# Side-chain substitutions in a minibinder for a cyanobacterial phosphatase-like domain

The target, from a Cyanophyceae beta-lactamase hydrolase-like protein with a phosphatase-like domain, has this sequence: MSLSIRNISDLISVAGQPDPNQFESLASQGFRSVINLRPYAEPGATAEDQHRIESLGLPYVHLPITYSEITPSVIDSAVQQVHSLPKPLLIYCKSSLRAILLSLFYEITYQYQTSRASAAK

The starting minibinder, 75 residues long, has this one: MPEIQKNLLSFKEAMLYLIATAPKLSEEEKKELRSDFLRFINSLPSGKYSEKDLEAVLEKMYTLIEAIAKRRANQ

Predicted structure:
């Protein structure tokens, strides 16, 4: 199945689980870092994504979040990690839903600049 | 899916908390966002939320955030 990357803002894009061949283009698309939200115990998740991403010269952070762990403290900690990483940043999980949630909270915590309004299109 | 259904209350509570404490939102913006979030999450069939239903709620939240950002850019 094909995967699409969704640009949430100038700074943040989200996706479901990339195919191996989709990682090769991340640097050429301008991404400067990647977060993987999938616990490795989750079916279909793989630690090998780290090697693929780091071989492109991109920082990789494994920040596992399950639906059972969507609590204020977990999200606050994750938002701080998003803030600390070079942008543009790609956040991914299985179907992008957890990534969308995290990027939403990042936007309402840190991002209210005029450039966000022009990038939303 | 039973674990996803059990944790949708946690999702709703987490969303409400983070909206209420968002440091970059005015009180009017918090009320607007909270009201629209509740309208959409409460419109979902009770007891069963698909990932597609949650995605639709989050898409609407992004639309509202974009509207807030546009209003600020015009001020």
């Amino acid at each position: 199945m094909s995967l699409s990357i969704r640009n949430i803002s100038d700074l943040i894009s989200v996706a479901g689980q990339p195919d191996p061949n989709q990682f090769e283009s991340l640097a050429s698309q301008g991404f400067r870092s990647v977060i993987n939200l999938r616990p490795y115990a989750e079916p279909g998740a793989t630690a090998e994504d780290q090697h693929r991403i780091e071989s492109l010269g991109l920082p990789y952070v494994h920040l596992p979040i399950t639906y059972s762990e969507i609590t204020p403290s977990v999200i606050d900690s994750a938002v701080q990690q998003v803030h600390s990483l070079p942008k543009p940043l790609l956040i991914y999980c299985k179907s992008s839903l957890r990534a969308i949630l995290l990027s939403l909270f990042y936007e309402i915590t840190y991002q209210y600049q005029t450039s966000r309004a022009s990038a939303a299109k | 899916m039973p674990e996803i259904q059990k944790n949708l209350l946690s999702f709703k509570e987490a969303m409400l908390y983070l909206i209420a404490t968002a440091p970059k939102l005015s009180e009017e913006e918090k009320k607007e966002l909270r009201s629209d979030f509740l309208r959409f999450i409460n419109s979902l069939p009770s007891g069963k939320y698909s990932e597609k239903d949650l995605e639709a709620v989050l898409e609407k939240m992004y639309t509202l955030i974009e509207a807030i950002a546009k209003r600020r850019a015009n001020q």

The target site is largely hydrophobic and helical, including Ile75, Leu97, Ile100, Leu101, Leu104, Phe105 and Ile108. The target's Arg6 and Ile8 border it on a strand, and its Tyr67 and Tyr112 on loops. The binder meets it with helices 1 and 3 and the loop after helix 1.

All structures and outcomes here come from computation, not experiment. Each variant alters the binder and is compared with the parent sequence, the best design so far.

## 1. Position 18

Is the leucine 18 to valine variant preferred over the parent sequence? Yes, it is predicted to bind far better. On helix 1, valine keeps leucine's contacts with target Ile75 and Phe105 and adds Ile108, while binder Tyr17 gains target Ile75 and Asp76. The shorter side chain may let the helix settle closer. Val18 is carried forward.

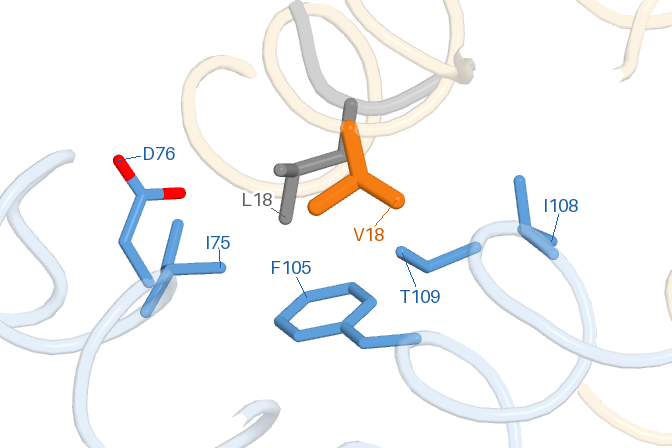
Leucine 18 to valine near target Ile75, Phe105 and Ile108, with the old side chain gray, the new one orange and target residues blue. Throughout, dashed lines are the polar contacts of just the one model drawn; the text goes by what most predictions agree on, which may be fewer bonds.

## 2. Positions 24 and 59

Is binding better after changing lysine 24 to tyrosine and glutamate 59 to aspartate? Yes, the prediction improves. In the loop, lysine only grazes the target, whereas tyrosine lies against target Tyr110, Tyr112 and Gln113, hydrogen-bonding to the last. On helix 3, Asp59 preserves the salt bridge to target Arg6. The ring is a plausible source of the gain, but neither substitution is tested alone. Both are kept.

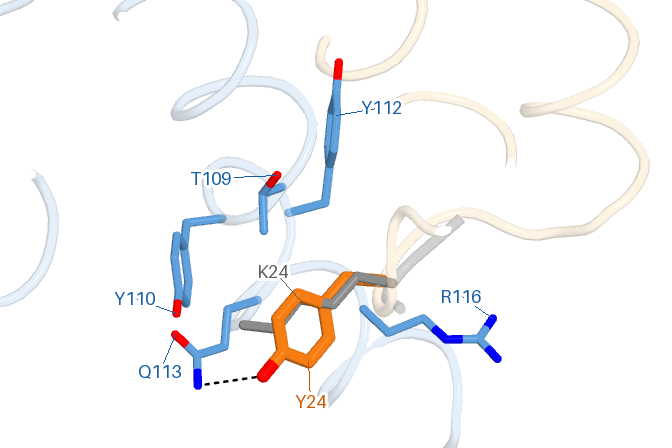
Lysine 24 to tyrosine beside target Tyr110, Tyr112 and Gln113.

## 3. Position 46

Does serine 46 to lysine cost any binding? No, predicted binding holds about steady. Neither residue makes lasting target contact from this loop, which probably explains the indifference. The parent sequence stays.

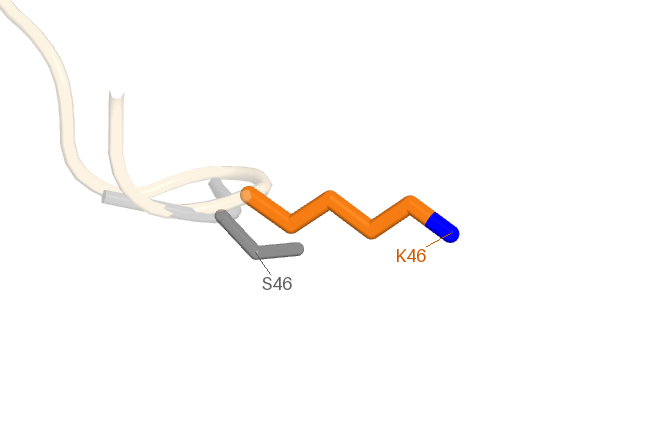
Serine 46 to lysine, with no target residue near enough to draw.

## 4. Positions 4 and 65

Which way does binding move with isoleucine 4 to leucine and isoleucine 65 to phenylalanine? Predicted binding declines. On helix 1, Leu4 loses target Tyr67. On helix 3, Phe65 retains target Ile108 but gives up Leu104 and Tyr112, including a backbone hydrogen bond to the latter. The ring may be too bulky, though either substitution could be responsible.

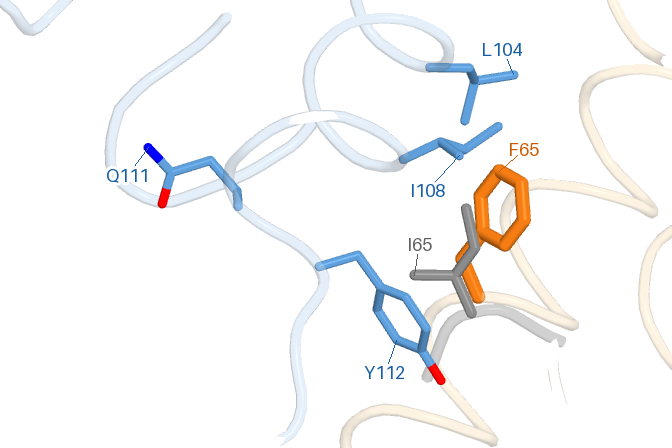
Isoleucine 65 to phenylalanine near target Leu104, Ile108 and Tyr112.

## 5. Positions 18 and 59

Is it true that valine 18 to isoleucine with aspartate 59 to tyrosine weakens binding? True, the modelled loss is large. Ile18 touches the same target residues as valine. Tyr59 rests against target Arg6, Ile8 and Ile100 but cannot form the salt bridge. The missing charge may matter, as may the extra bulk at 18.

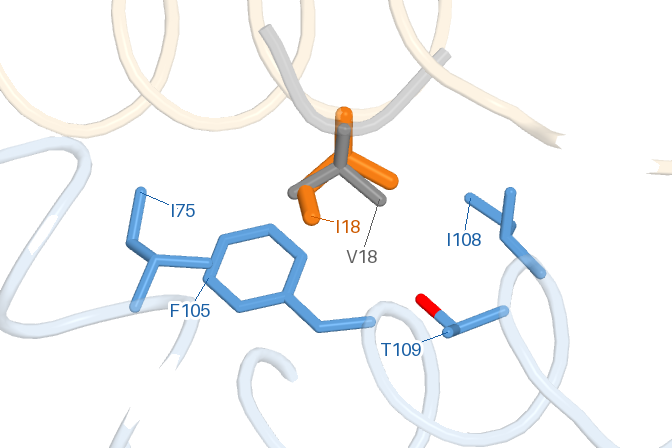
Valine 18 to isoleucine beside target Ile75, Phe105 and Ile108.

## 6. Positions 23 and 58

Is a variant with proline 23 to alanine and leucine 58 to histidine preferred? No, it is predicted to be far worse, and its placement on the target is uncertain. In the parent sequence, loop residue Pro23 touches target Thr109, and Leu58 on helix 3 nestles among target Ile100, Leu101 and Leu104. A polar ring may suit that patch poorly, and losing proline may loosen the loop.

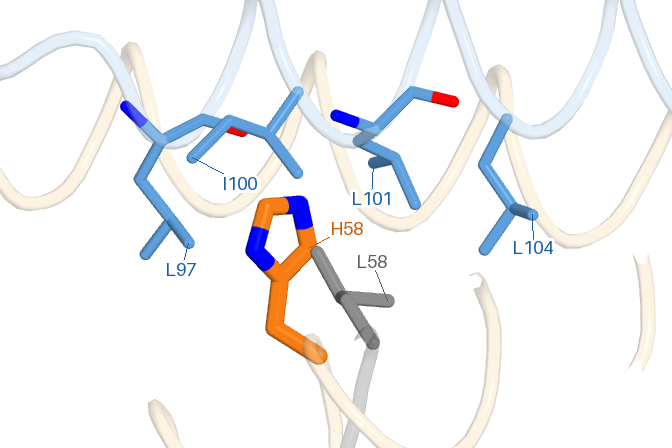
Leucine 58 to histidine, laid onto the earlier pose near target Ile100, Leu101 and Leu104.

## 7. Positions 55 and 61

Is binding better after glutamate 55 to aspartate and methionine 61 to isoleucine? No, it is computed to be worse. Both sit on helix 3. The shorter Asp55 still pairs with target Arg6 but no longer reaches Ile100, while Ile61 keeps methionine's contact with target Leu104. Lost reach or a stiffer shape could explain the decline.

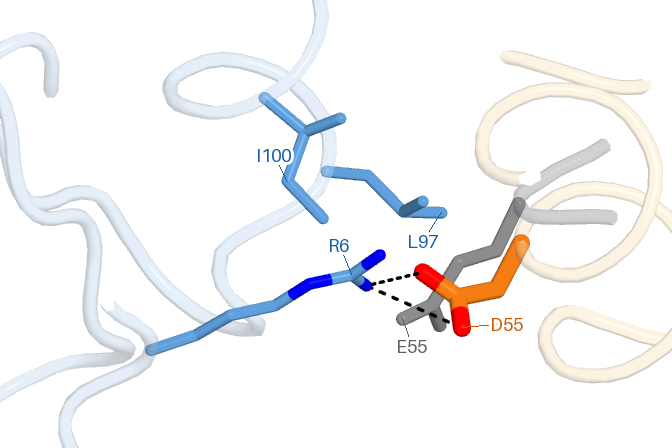
Glutamate 55 to aspartate near target Arg6 and Ile100.

## 8. Positions 24 and 54

Do tyrosine 24 to glutamate and leucine 54 to aspartate cost binding? Yes, the predicted cost is large, and no reliable arrangement emerges. The pair removes the ring beside target Tyr110 and Tyr112, and helix 3's hydrophobic contact with target Leu97. Carboxylates are costly to shield from water, so either could be at fault.

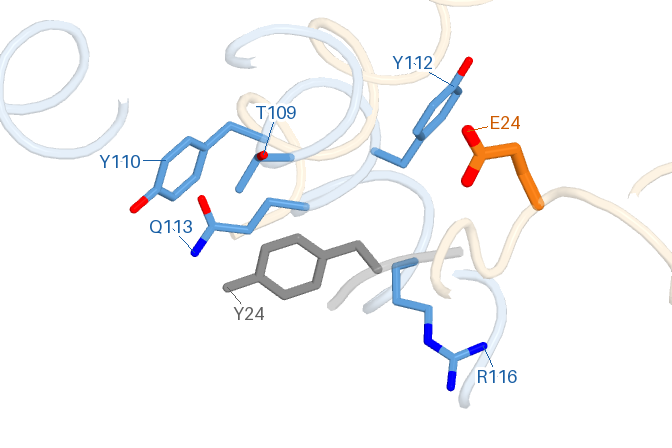
Tyrosine 24 to glutamate, laid onto the earlier pose near target Tyr110, Tyr112 and Gln113.

## 9. Positions 11 and 18

In which direction do phenylalanine 11 to histidine and valine 18 to serine move binding? Sharply downward, by prediction. On helix 1, His11 leaves target Leu101 for Tyr67 and Ile70, hydrogen-bonding to the Tyr67 backbone. Ser18 retains only target Phe105. The new polar contact apparently cannot repay the hydrophobic packing lost at both positions.

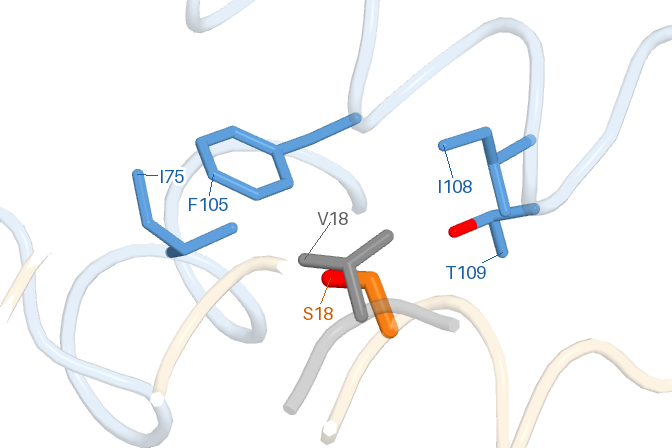
Valine 18 to serine near target Ile75, Phe105 and Ile108.

## 10. Position 58

Is it true that leucine 58 to phenylalanine binds less tightly? False, predicted binding is roughly equal. Phenylalanine keeps target Ile100, Leu101 and Leu104 and also reaches Leu97. The patch seems to accept a larger hydrophobic group without rewarding it, so Leu58 stays.

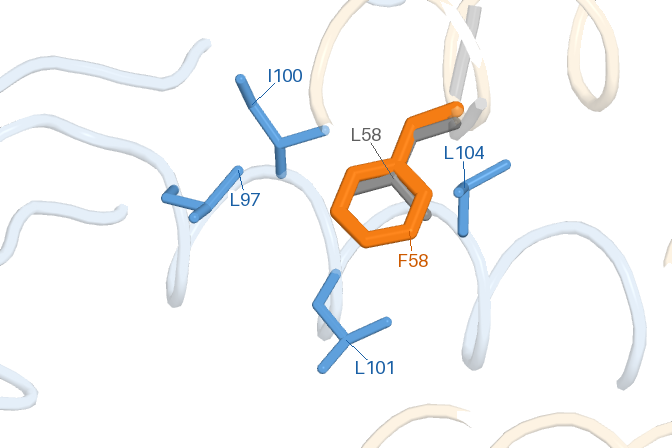
Leucine 58 to phenylalanine among target Leu97, Ile100, Leu101 and Leu104.

## 11. Positions 3 and 18

Is a variant with glutamate 3 to valine and valine 18 to leucine preferred? No, the parent sequence is expected to bind far better. Early in helix 1, Glu3 merely brushes the target loop around Tyr67, and valine makes no lasting contact. Leu18 loses target Ile75 and Ile108, and binder Tyr17 also loses Ile75. Given variant 1, leucine is the likelier cause.

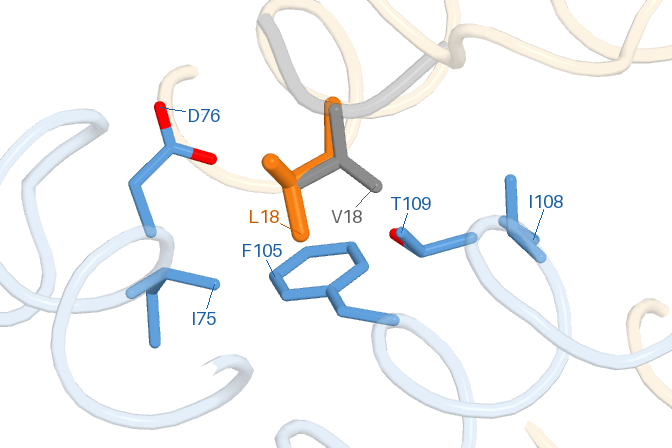
Valine 18 to leucine near target Ile75, Phe105 and Ile108.

## 12. Positions 55 and 72

Is binding better after glutamate 55 to lysine and arginine 72 to isoleucine? No, it is modelled as far worse, with the binder docked differently. Lys55 moves from target Arg6 and Ile100 to Tyr112, while Ile72, late in helix 3, moves from target Tyr112 to Tyr67. Repulsion between lysine and target Arg6 may disfavor the original arrangement, but the substitutions are not separated.

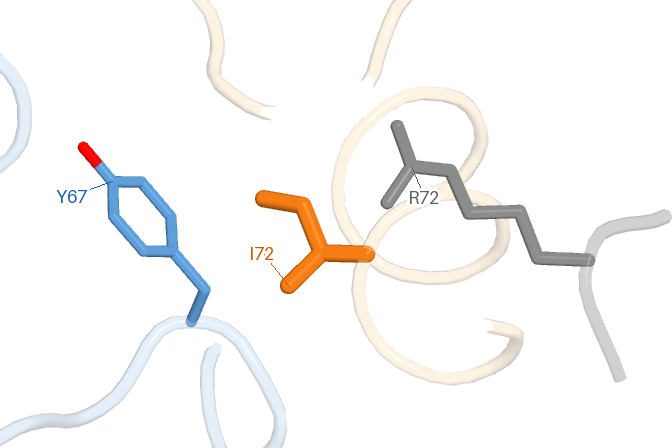
Arginine 72 to isoleucine near target Tyr67, with the old binder laid onto the new pose.

## 13. Positions 7 and 62

Do asparagine 7 to isoleucine and tyrosine 62 to histidine cost binding? No, they bring a predicted gain. On helix 1, Ile7 keeps target Tyr67 and drops Ser68. On helix 3, His62 still touches target Ile8 and Leu104, but trades tyrosine's hydrogen bonds with target Ile100, Ser103 and Leu104 for bonds to Arg6 and the Ile8 backbone. Histidine may suit the strand, and isoleucine the aromatic Tyr67. Credit belongs to the pair, and both are carried forward.

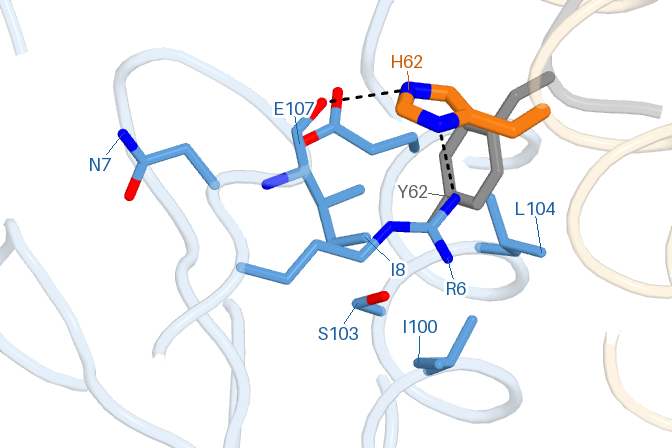
Tyrosine 62 to histidine near target Arg6, Ile8, Ser103 and Leu104.

## 14. Positions 55 and 58

Where does binding go with glutamate 55 to aspartate and leucine 58 to isoleucine? Steeply down, in the prediction. Glu55 now only skims target Leu97, and aspartate has no stable contact. Ile58 keeps target Ile100 but loses Leu97, Leu101 and Leu104. Branching near the backbone probably fills this patch poorly, although it is not tested alone.

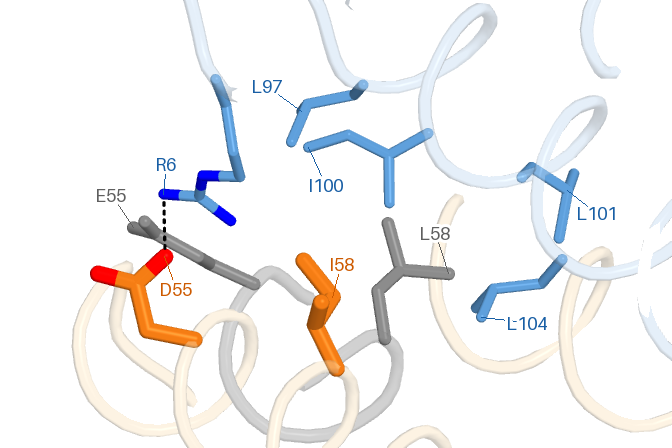
Leucine 58 to isoleucine and glutamate 55 to aspartate near target Arg6, Leu97, Ile100, Leu101 and Leu104.

## 15. Position 58

Is it true that leucine 58 to lysine weakens binding? True, predicted binding falls greatly, and the complex cannot be modelled with confidence. Leucine sits among target Leu97, Ile100, Leu101 and Leu104, which likely offer a buried charge no partner.

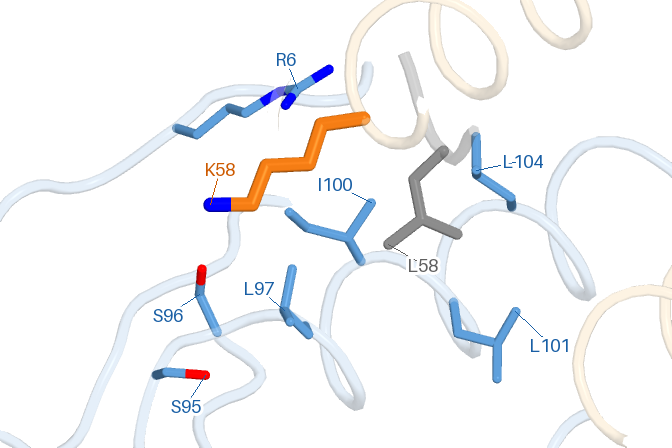
Leucine 58 to lysine, laid onto the earlier pose among target Leu97, Ile100, Leu101 and Leu104.

## 16. Positions 14 and 59

Is a variant with alanine 14 to lysine and aspartate 59 to asparagine preferred? No, it is predicted to bind far worse. On helix 1, alanine touches target Phe105, and lysine extends to Pro72 and Ile75, bringing charge to a nonpolar surface. Asn59 reduces the salt bridge with target Arg6 to a hydrogen bond. Either could hurt.

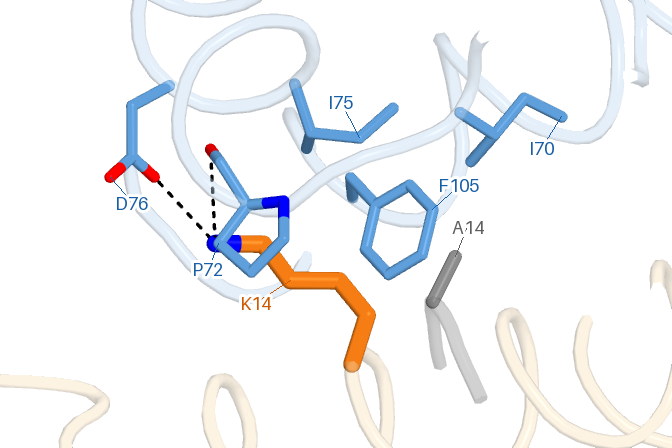
Alanine 14 to lysine near target Pro72, Ile75 and Phe105.

## 17. Position 68

Is binding better after isoleucine 68 to alanine? No, computed binding worsens. Isoleucine on helix 3 leans on target Tyr112, which alanine scarcely reaches, and binder Met15, Leu58 and Met61 lose target Leu104. Covering the tyrosine ring appears to help seat the binder.

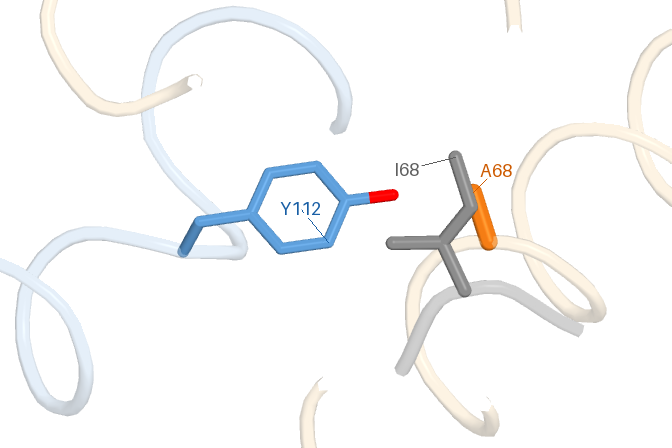
Isoleucine 68 to alanine beside target Tyr112.

## The resulting design and the target's preferences

The best design is variant 13, which carries Ile7, Val18, Tyr24, Asp59 and His62: MPEIQKILLSFKEAMLYVIATAPYLSEEEKKELRSDFLRFINSLPSGKYSEKDLEAVLDKMHTLIEAIAKRRANQ

It is predicted to bind far better than the starting design, with a confidently modelled interface.

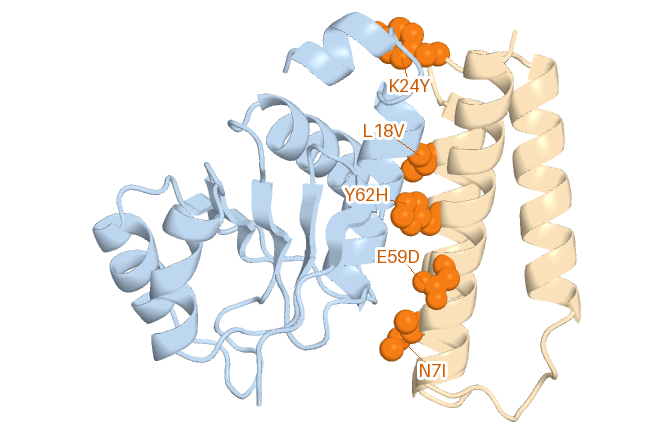
The final complex, with the target pale blue, the binder pale orange and side chains that differ from the start as orange spheres.

The predictions favor a closely fitted hydrophobic center. Binder position 18 prefers compact valine against target Ile75, Phe105 and Ile108. Position 58 accepts leucine or phenylalanine against target Leu97, Ile100, Leu101 and Leu104, and position 68 prefers isoleucine to alanine beside target Tyr112. Binder Phe11, Ala14, Met15, Leu54, Met61 and Ile65 complete the nonpolar face.

At the edges, evidence from paired substitutions favors binder Tyr24 beside target Tyr110, Tyr112 and Gln113, binder Ile7 against target Tyr67, and binder Asp59 and His62 facing target Arg6.

The predictions argue most directly against leucine at 18, lysine at 58 and alanine at 68. Less directly, they disfavor polar residues on the nonpolar face, isoleucine at 58, and removing the negative charge at 59. Extra contacts alone do not ensure better predicted binding.